Mutating an antibody Fv against a Listeria Ig-like domain-containing protein

The target was an Ig-like domain-containing protein from Listeria: MRTKIEKNSVCLTVNSNEWSKISKTKIVHLPYSEKITVGTKIEITCKQTGTYTTYQIHMIYGMKHYTKVELR

The starting Fv, with VH and VL each numbered sequentially: VH: QVQLQQPGAELVRPGASVKLSCKASGYTFTDYAINWFKQRPDQGLEWIGRINAQDGKTHYNQKFKDKAILTVDRSSSTAYMQLSSLTSEDSAVYYCTRISLEGGGTRAFAYWGQGTSVTVSS VL: DVVMTQTPLSLPVSLGDQASISCRSSQTLVSSSGNTYLHWYLQKPGQSPKLLIYKVSNRESGVPDRFSGSGSGTDFTLKISRVEAEDLGVYFCSQDTHNRPTFGGGTKLEIK

The two are predicted to dock like this:
């Protein structure tokens, strides 16, 4: 999984397994960034399909080595 | 380095079928979809569809769903497009492409085959 | 489908001139996350398209800085500050919104 964090958005590039897991759980692990706030838009692109979709960060949890986010 | 190899030309008769190949190298073939475009002379490009190289699932432009069949052979890292019931309207250059998600993070077609020129003539 | 309209269809220039190419979309190209998926390609005779500019204004690696892109919403412009012989060919704008790409009809940059 590759992550690009920008001023107003996060772009994820994922494989099909990660796509399915995120679609079911609505949970993503991100690197720490002060740019990640509730309401930040996340565009997720699946490499195998070339399909993308957009979620919004609903909840943020600081973990020991990553930021856990719940999507809506 | 990402490369997509296509044969240069195909000469076919009306009513026949042709199977165009796109051999990928320089990346893990099953990791990225292959997209196909049609370009007629002095015209823009029309998207035909894409195929998931891992599982073979396809997504077609409705205009081409009865014209084109996309397949892959994972063992040879090759994508195929079969065009059927050829007419003069099918004479065009056909490209296979892959998106770049690394170079700009965002869905541009940075990797193109050299194109196959299909000529349908009696 | 999103219709992409380019003007002019043909743009005759002298080497060293500034060139400006317009692209208009029938719908906004801004995604729900605020990204604008408008790209520019150059196709030289006998070659496949080559990506020049992605997401409105970002130059692909190896593209000279005389190329610049601008615009927003539905109206976009590609500019070439000083045309060189290697810049001649057909320029296309494209969009990839909602996983269904469309291309403009092209603008041929050619010598007067």

All structures and effects on binding described here were computed, not measured.

1. VH N52D + VH L101E + VL S33N made predicted binding weaker than in the starting Fv, which remained the baseline. VH Asn52 had rested against target Gln48, VH Leu101 had covered target Thr13, Thr45 and Lys47, and VL Ser33 had hydrogen-bonded to target Glu43. The mutant could not be placed reliably. Burying a carboxylate where the leucine had been was a plausible cost, but the three effects could not be separated.

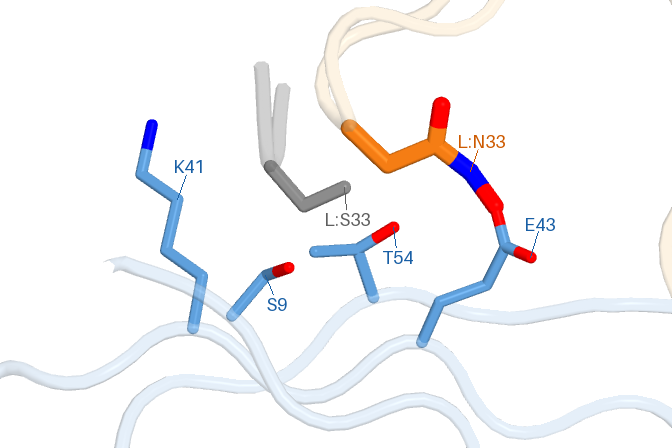
VL S33N, with the old side chain in gray, the new one in orange, and target Ser9, Lys41, Glu43 and Thr54 in blue. Throughout, dashed lines are the polar contacts of just the one model drawn; the discussion ignores those that don't recur across predictions.

2. With VH R107Y + VL S33D + VL Y37R, computed binding went down. VH Arg107 in CDR-H3 had bonded to the backbone of target Gly50 and lain against target Tyr52. In CDR-L1, VL Ser33 and Tyr37 had both hydrogen-bonded to target Glu43. No dependable pose emerged, so repulsion between the new aspartate and that glutamate was only one possible explanation.

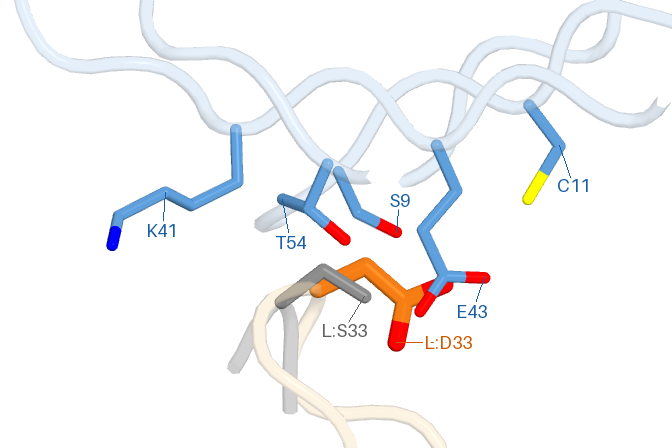
VL S33D, superimposed on the earlier pose, with target Ser9, Cys11, Lys41, Glu43 and Thr54.

3. VH G104P was predicted to boost binding and became the baseline. The glycine in CDR-H3 had only grazed target Lys4, whereas proline nestled against target Arg2, Thr3, Lys4 and Cys11, all strand residues. VH Glu102 gained a backbone hydrogen bond to target Arg2, VH Gln54 bonded to target Ser16, and VH Ile99 met target Gly50, although VH Arg50 lost its bond to the backbone of target Thr49. A compact side chain probably filled space that glycine had left empty.

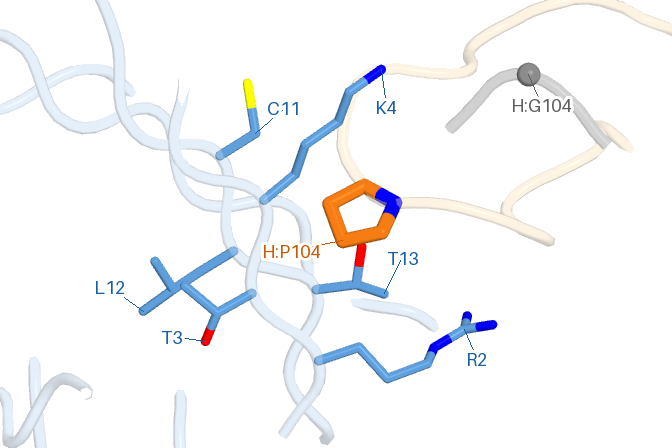
VH G104P, with the old binder superimposed on the new pose, beside target Arg2 to Lys4 and Cys11 to Thr13.

4. Predicted affinity fell sharply with VH R107K + VL Y37F. Both mutations were conservative, yet the complex no longer had a well-defined arrangement. Phenylalanine lacked the hydroxyl that VL Tyr37 had offered target Glu43, and lysine lacked the flat guanidinium of VH Arg107, which had engaged target Gly50 and Tyr52. At least one of those groups seemed important, since keeping only the ring and the charge was not enough.

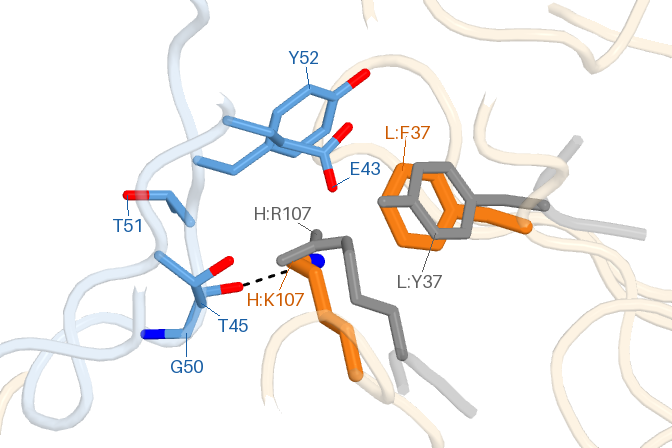
VH R107K + VL Y37F with target Glu43, Thr45, Gly50, Thr51 and Tyr52.

5. VH Q54Y + VH P104T + VH R107T greatly reduced predicted binding. VH Gln54 in CDR-H2 had touched target Ser16 and Gln48, while VH Pro104 and Arg107 had held CDR-H3 against the strands. Threonine was probably too short to reach target Gly50 and Tyr52 as arginine had, but without a trustworthy pose the loss could not be assigned to any one mutation.

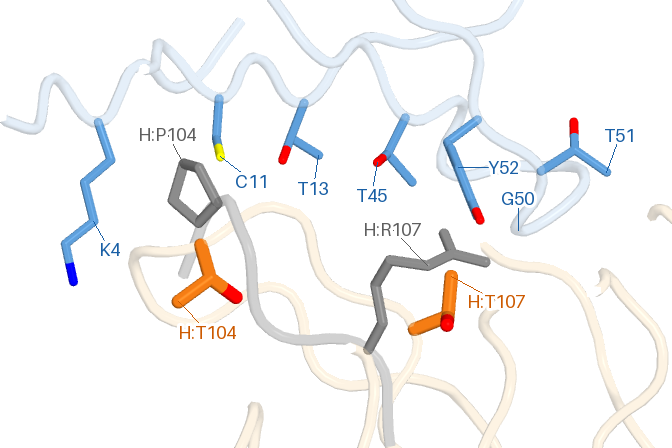
VH P104T + VH R107T among target residues including Lys4, Cys11, Gly50 and Tyr52.

6. For VH E102G, predicted binding was much weaker. The glutamate had made a backbone hydrogen bond to target Arg2, which glycine scarcely reached, and VH Ile99 also slipped off target Gly50. Glycine can make backbone bonds too, so the likelier cause was indirect: added flexibility in an already glycine-rich CDR-H3, perhaps along with the loss of negative charge near the arginine.

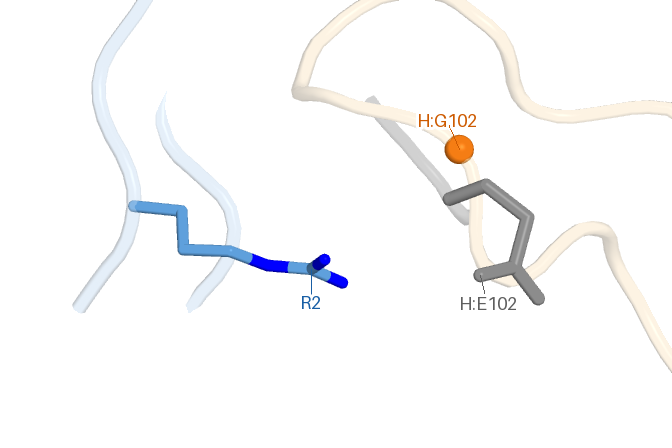
VH E102G beside target Arg2.

7. VH I99V was predicted to diminish binding. One carbon shorter, valine lost the isoleucine's contact with target Gly50 and found no consistent replacement. VH Arg50 regained its bond to target Thr49, but VH Asp31 lost packing against target Lys47, and VH Gln54 its bond to target Ser16. This suggested that bulk at the base of CDR-H3 influenced how the neighbouring loops sat.

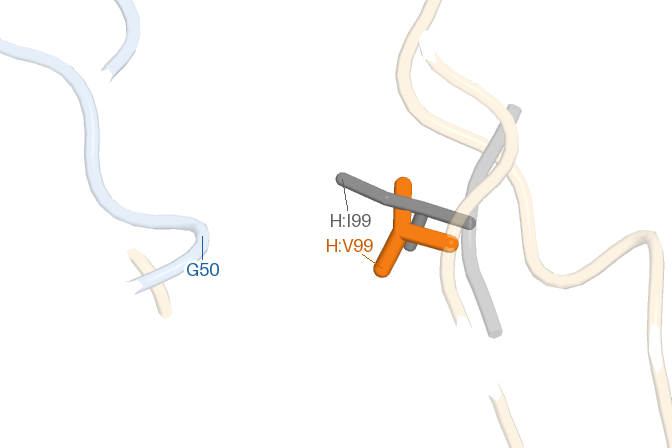
VH I99V beside target Gly50.

8. Computed binding went down with VH P104G + VL T97N. Restoring glycine gave up the proline's packing, leaving a glancing contact with target Lys4, and the hydrogen bonds from VH Glu102 and Gln54 disappeared. In CDR-L3, VL Thr97 had made a backbone hydrogen bond to target Tyr52, which asparagine hardly touched. The result mirrored mutant 3, although the VL mutation may have contributed.

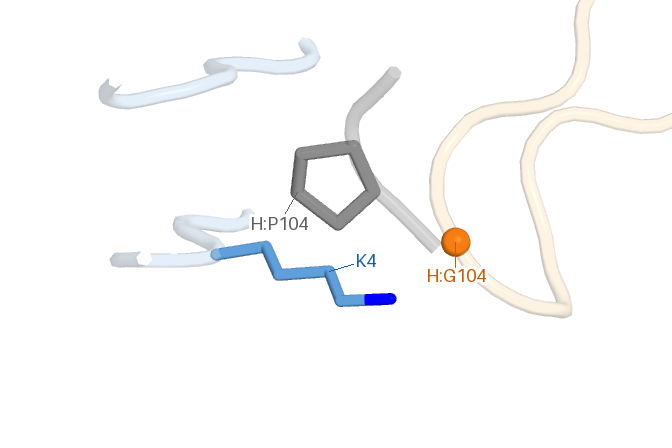
VH P104G near target Lys4, with the old binder superimposed on the new pose.

9. With VH A33W + VH L101V + VH P104I, predicted affinity fell steeply. All three original residues had fitted against the target: VH Ala33 at Thr49, VH Leu101 across Thr13, Thr45 and Lys47, and VH Pro104 around Lys4 and Cys11. The mutant had no convincing binding mode. Tryptophan and isoleucine may have crowded their sites, while valine may have fallen short of the surface leucine had covered.

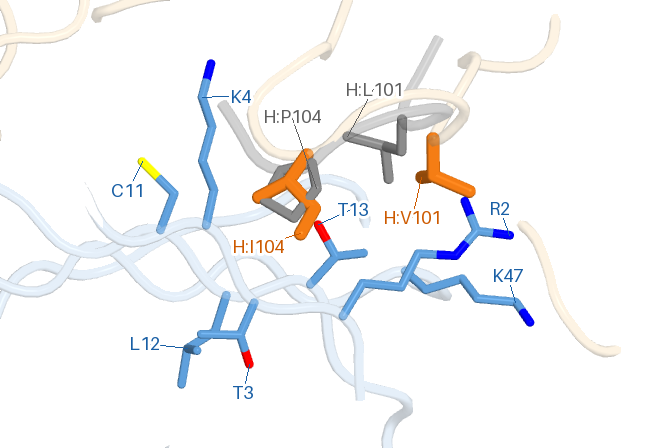
VH P104I + VH L101V with target Arg2 to Lys4, Cys11 to Thr13, and Lys47.

10. VH I99L + VL S33A improved predicted binding, and both joined VH Pro104 in the baseline. VH Leu99 kept the contact with target Gly50, and VL Ala33 still lay against target Glu43 without the serine's hydrogen bond. Packing was lost between VH Asp31 and target Lys47, VH Leu101 and target Thr13, and VL Asn99 and target Tyr52. The contacts did not explain the gain, but the serine hydroxyl was evidently dispensable here.

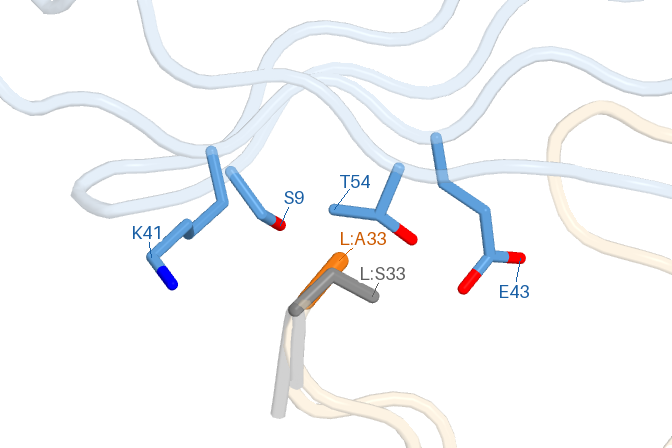
VL S33A with target Ser9, Lys41, Glu43 and Thr54.

11. Predicted affinity rose with VH G103D + VL S31T + VL D96T, and all three were carried forward. VL Thr31 kept the hydrogen bond to target Glu43 and added packing against it, plausibly through its extra methyl group. VH Asp103 and VL Thr96 only brushed target Lys4 and Tyr52, respectively. New backbone hydrogen bonds linked VH Leu101 to target Thr13 and VL Ser32 to target Lys41, VL Asn35 closed against target Glu43, and VL Lys55 no longer sat near the like charge of target Lys4. These changes apparently outweighed the packing lost by VH Leu99 and VL Tyr37, though no single mutation could be credited.

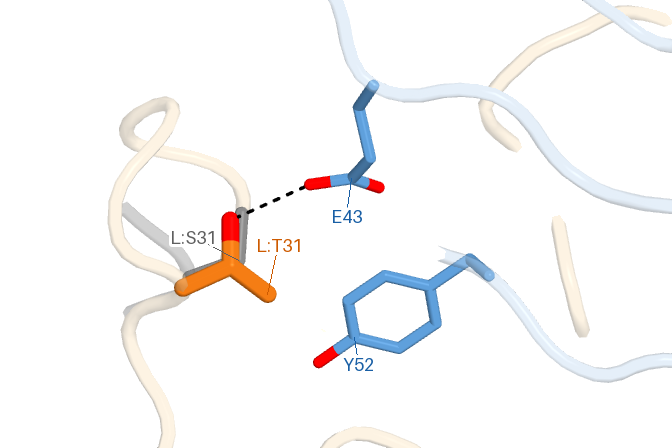
VL S31T with target Glu43 and Tyr52.

12. VH D31N + VH A33Q + VH E102D left predicted binding weaker than the new baseline. In CDR-H1, VH Asn31 preserved the main-chain bond with target Gln48 but could not form the aspartate's salt bridge to target Lys47. VH Gln33 still met target Thr49 and VH Asp102 still bonded to target Arg2, while VH Leu101 lost its bond to target Thr13. The missing charge pair was the most direct suspect.

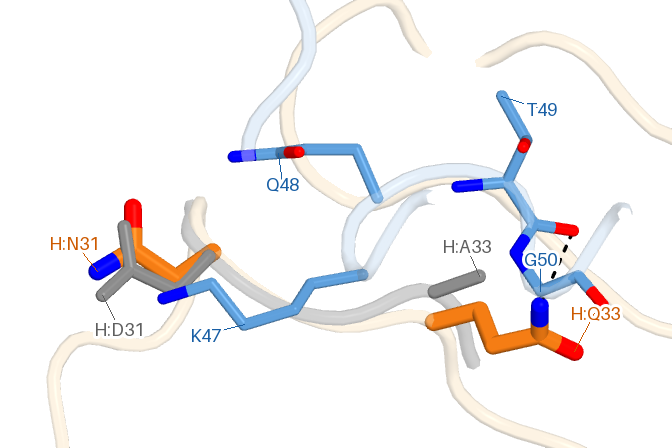
VH A33Q + VH D31N with target Lys47, Gln48, Thr49 and Gly50.

13. Computed binding went far down with VH Q54W + VH R107N. VH Gln54 had leaned on target Gln48, and VH Arg107 had spanned target Gly50 and Tyr52; the mutant's own placement was uncertain. Tyrosine, lysine, threonine and now asparagine at VH 107 had each accompanied a loss. That pointed to a need for arginine, although it had never been replaced alone and the bulky tryptophan could also have interfered.

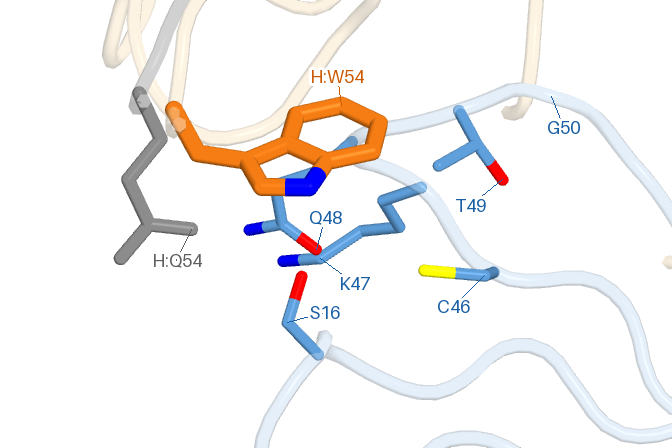
VH Q54W, superimposed on the earlier pose, with target Ser16 and Cys46 to Gly50.

14. VH P104A left predicted binding essentially unchanged, and the baseline kept proline. Alanine touched the same target residues: Arg2, Thr3, Lys4, Cys11 and Leu12. The earlier advantage over glycine therefore seemed to come from having a small side chain there, with no special requirement for the proline ring.

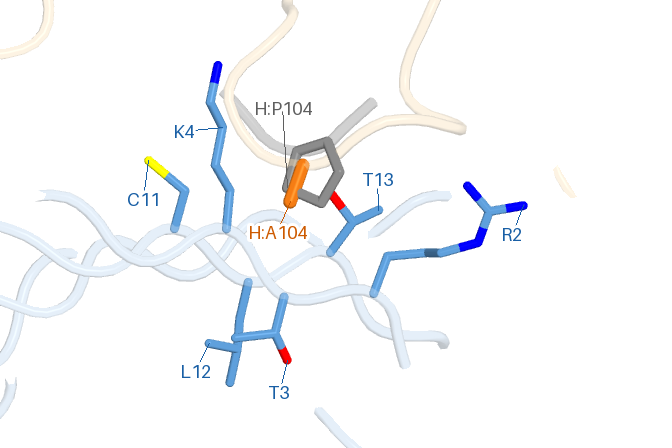
VH P104A with target Arg2 to Lys4 and Cys11 to Thr13.

15. VH D31P + VH L99F was predicted to diminish binding severely. Proline removed the charge with which VH Asp31 had paired with target Lys47, and may have distorted the backbone that met target Gln48. VH Leu99 had been only marginally in contact with target Gly50, so phenylalanine might instead have disturbed the base of CDR-H3. The pose was too uncertain to distinguish these possibilities.

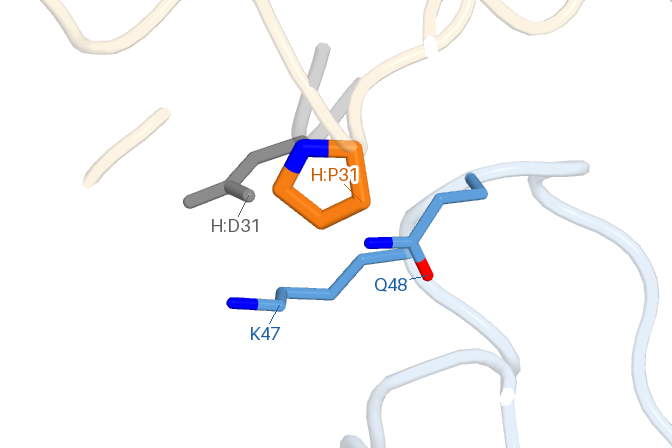
VH D31P, superimposed on the earlier pose, with target Lys47 and Gln48.

16. Predicted binding was reduced by VH T30P + VH D31V. VH residue 30 stayed at the fringe of target Gln48. VH Val31 lay against target Lys47 and added a backbone hydrogen bond to Gln48, but the salt bridge was gone. As with asparagine, a neutral residue seemed unable to make up for the charge, although an effect of the neighbouring proline could not be excluded.

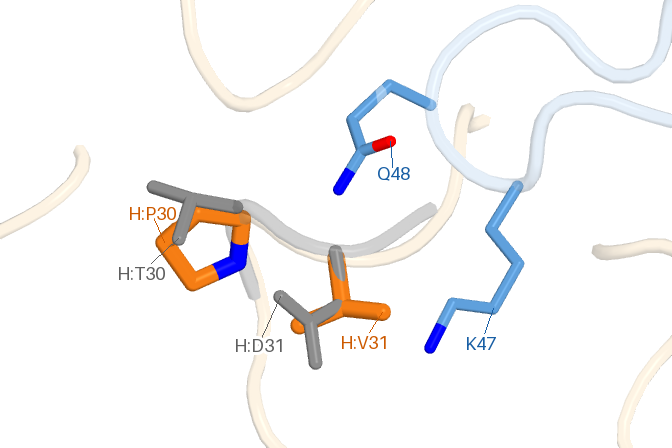
VH D31V + VH T30P with target Lys47 and Gln48.

The best design was mutant 11, with a confidently modelled interface and far stronger predicted binding than the starting Fv. It carried VH I99L + G103D + G104P and VL S31T + S33A + D96T: VH: QVQLQQPGAELVRPGASVKLSCKASGYTFTDYAINWFKQRPDQGLEWIGRINAQDGKTHYNQKFKDKAILTVDRSSSTAYMQLSSLTSEDSAVYYCTRLSLEDPGTRAFAYWGQGTSVTVSS VL: DVVMTQTPLSLPVSLGDQASISCRSSQTLVTSAGNTYLHWYLQKPGQSPKLLIYKVSNRESGVPDRFSGSGSGTDFTLKISRVEAEDLGVYFCSQTTHNRPTFGGGTKLEIK

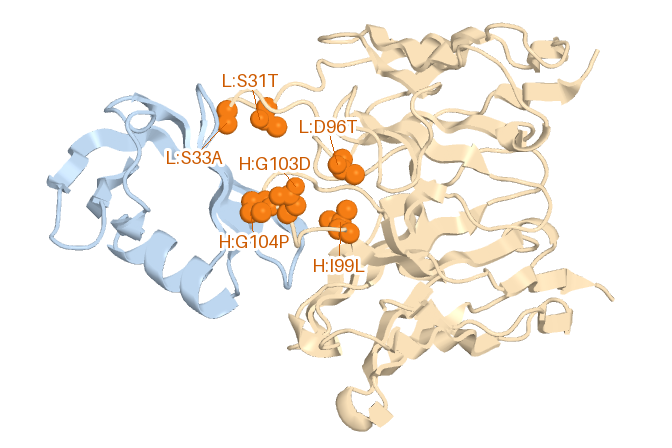
The final complex, with the target in pale blue, the binder in pale orange and the side chains that differ from the start as orange spheres.

The predictions favored a CDR-H3 lying closely along the target's strands. The clearest preferences, from single mutations, were proline or alanine over glycine at VH 104, and glutamate over glycine at VH 102, beside target Arg2. Isoleucine or leucine suited VH 99, where valine seemed too small. Evidence from combined mutations supported keeping VH Leu101 against target Thr45 and Lys47, and VH Arg107 against target Gly50 and Tyr52.

Around that loop, the predictions favored complementing the target's charged residues. Target Lys47 was best served by the acidic VH Asp31, and target Glu43 by the neutral hydrogen-bond donors VL Thr31, Asn35 and Tyr37, with a small alanine at VL 33. Changes to avoid, though each was seen only alongside others, were neutralizing VH 31, removing the hydroxyl of VL Tyr37, placing an acid at VL 33 or VH 101, and introducing large aromatic side chains at VH 33, 54 or 99.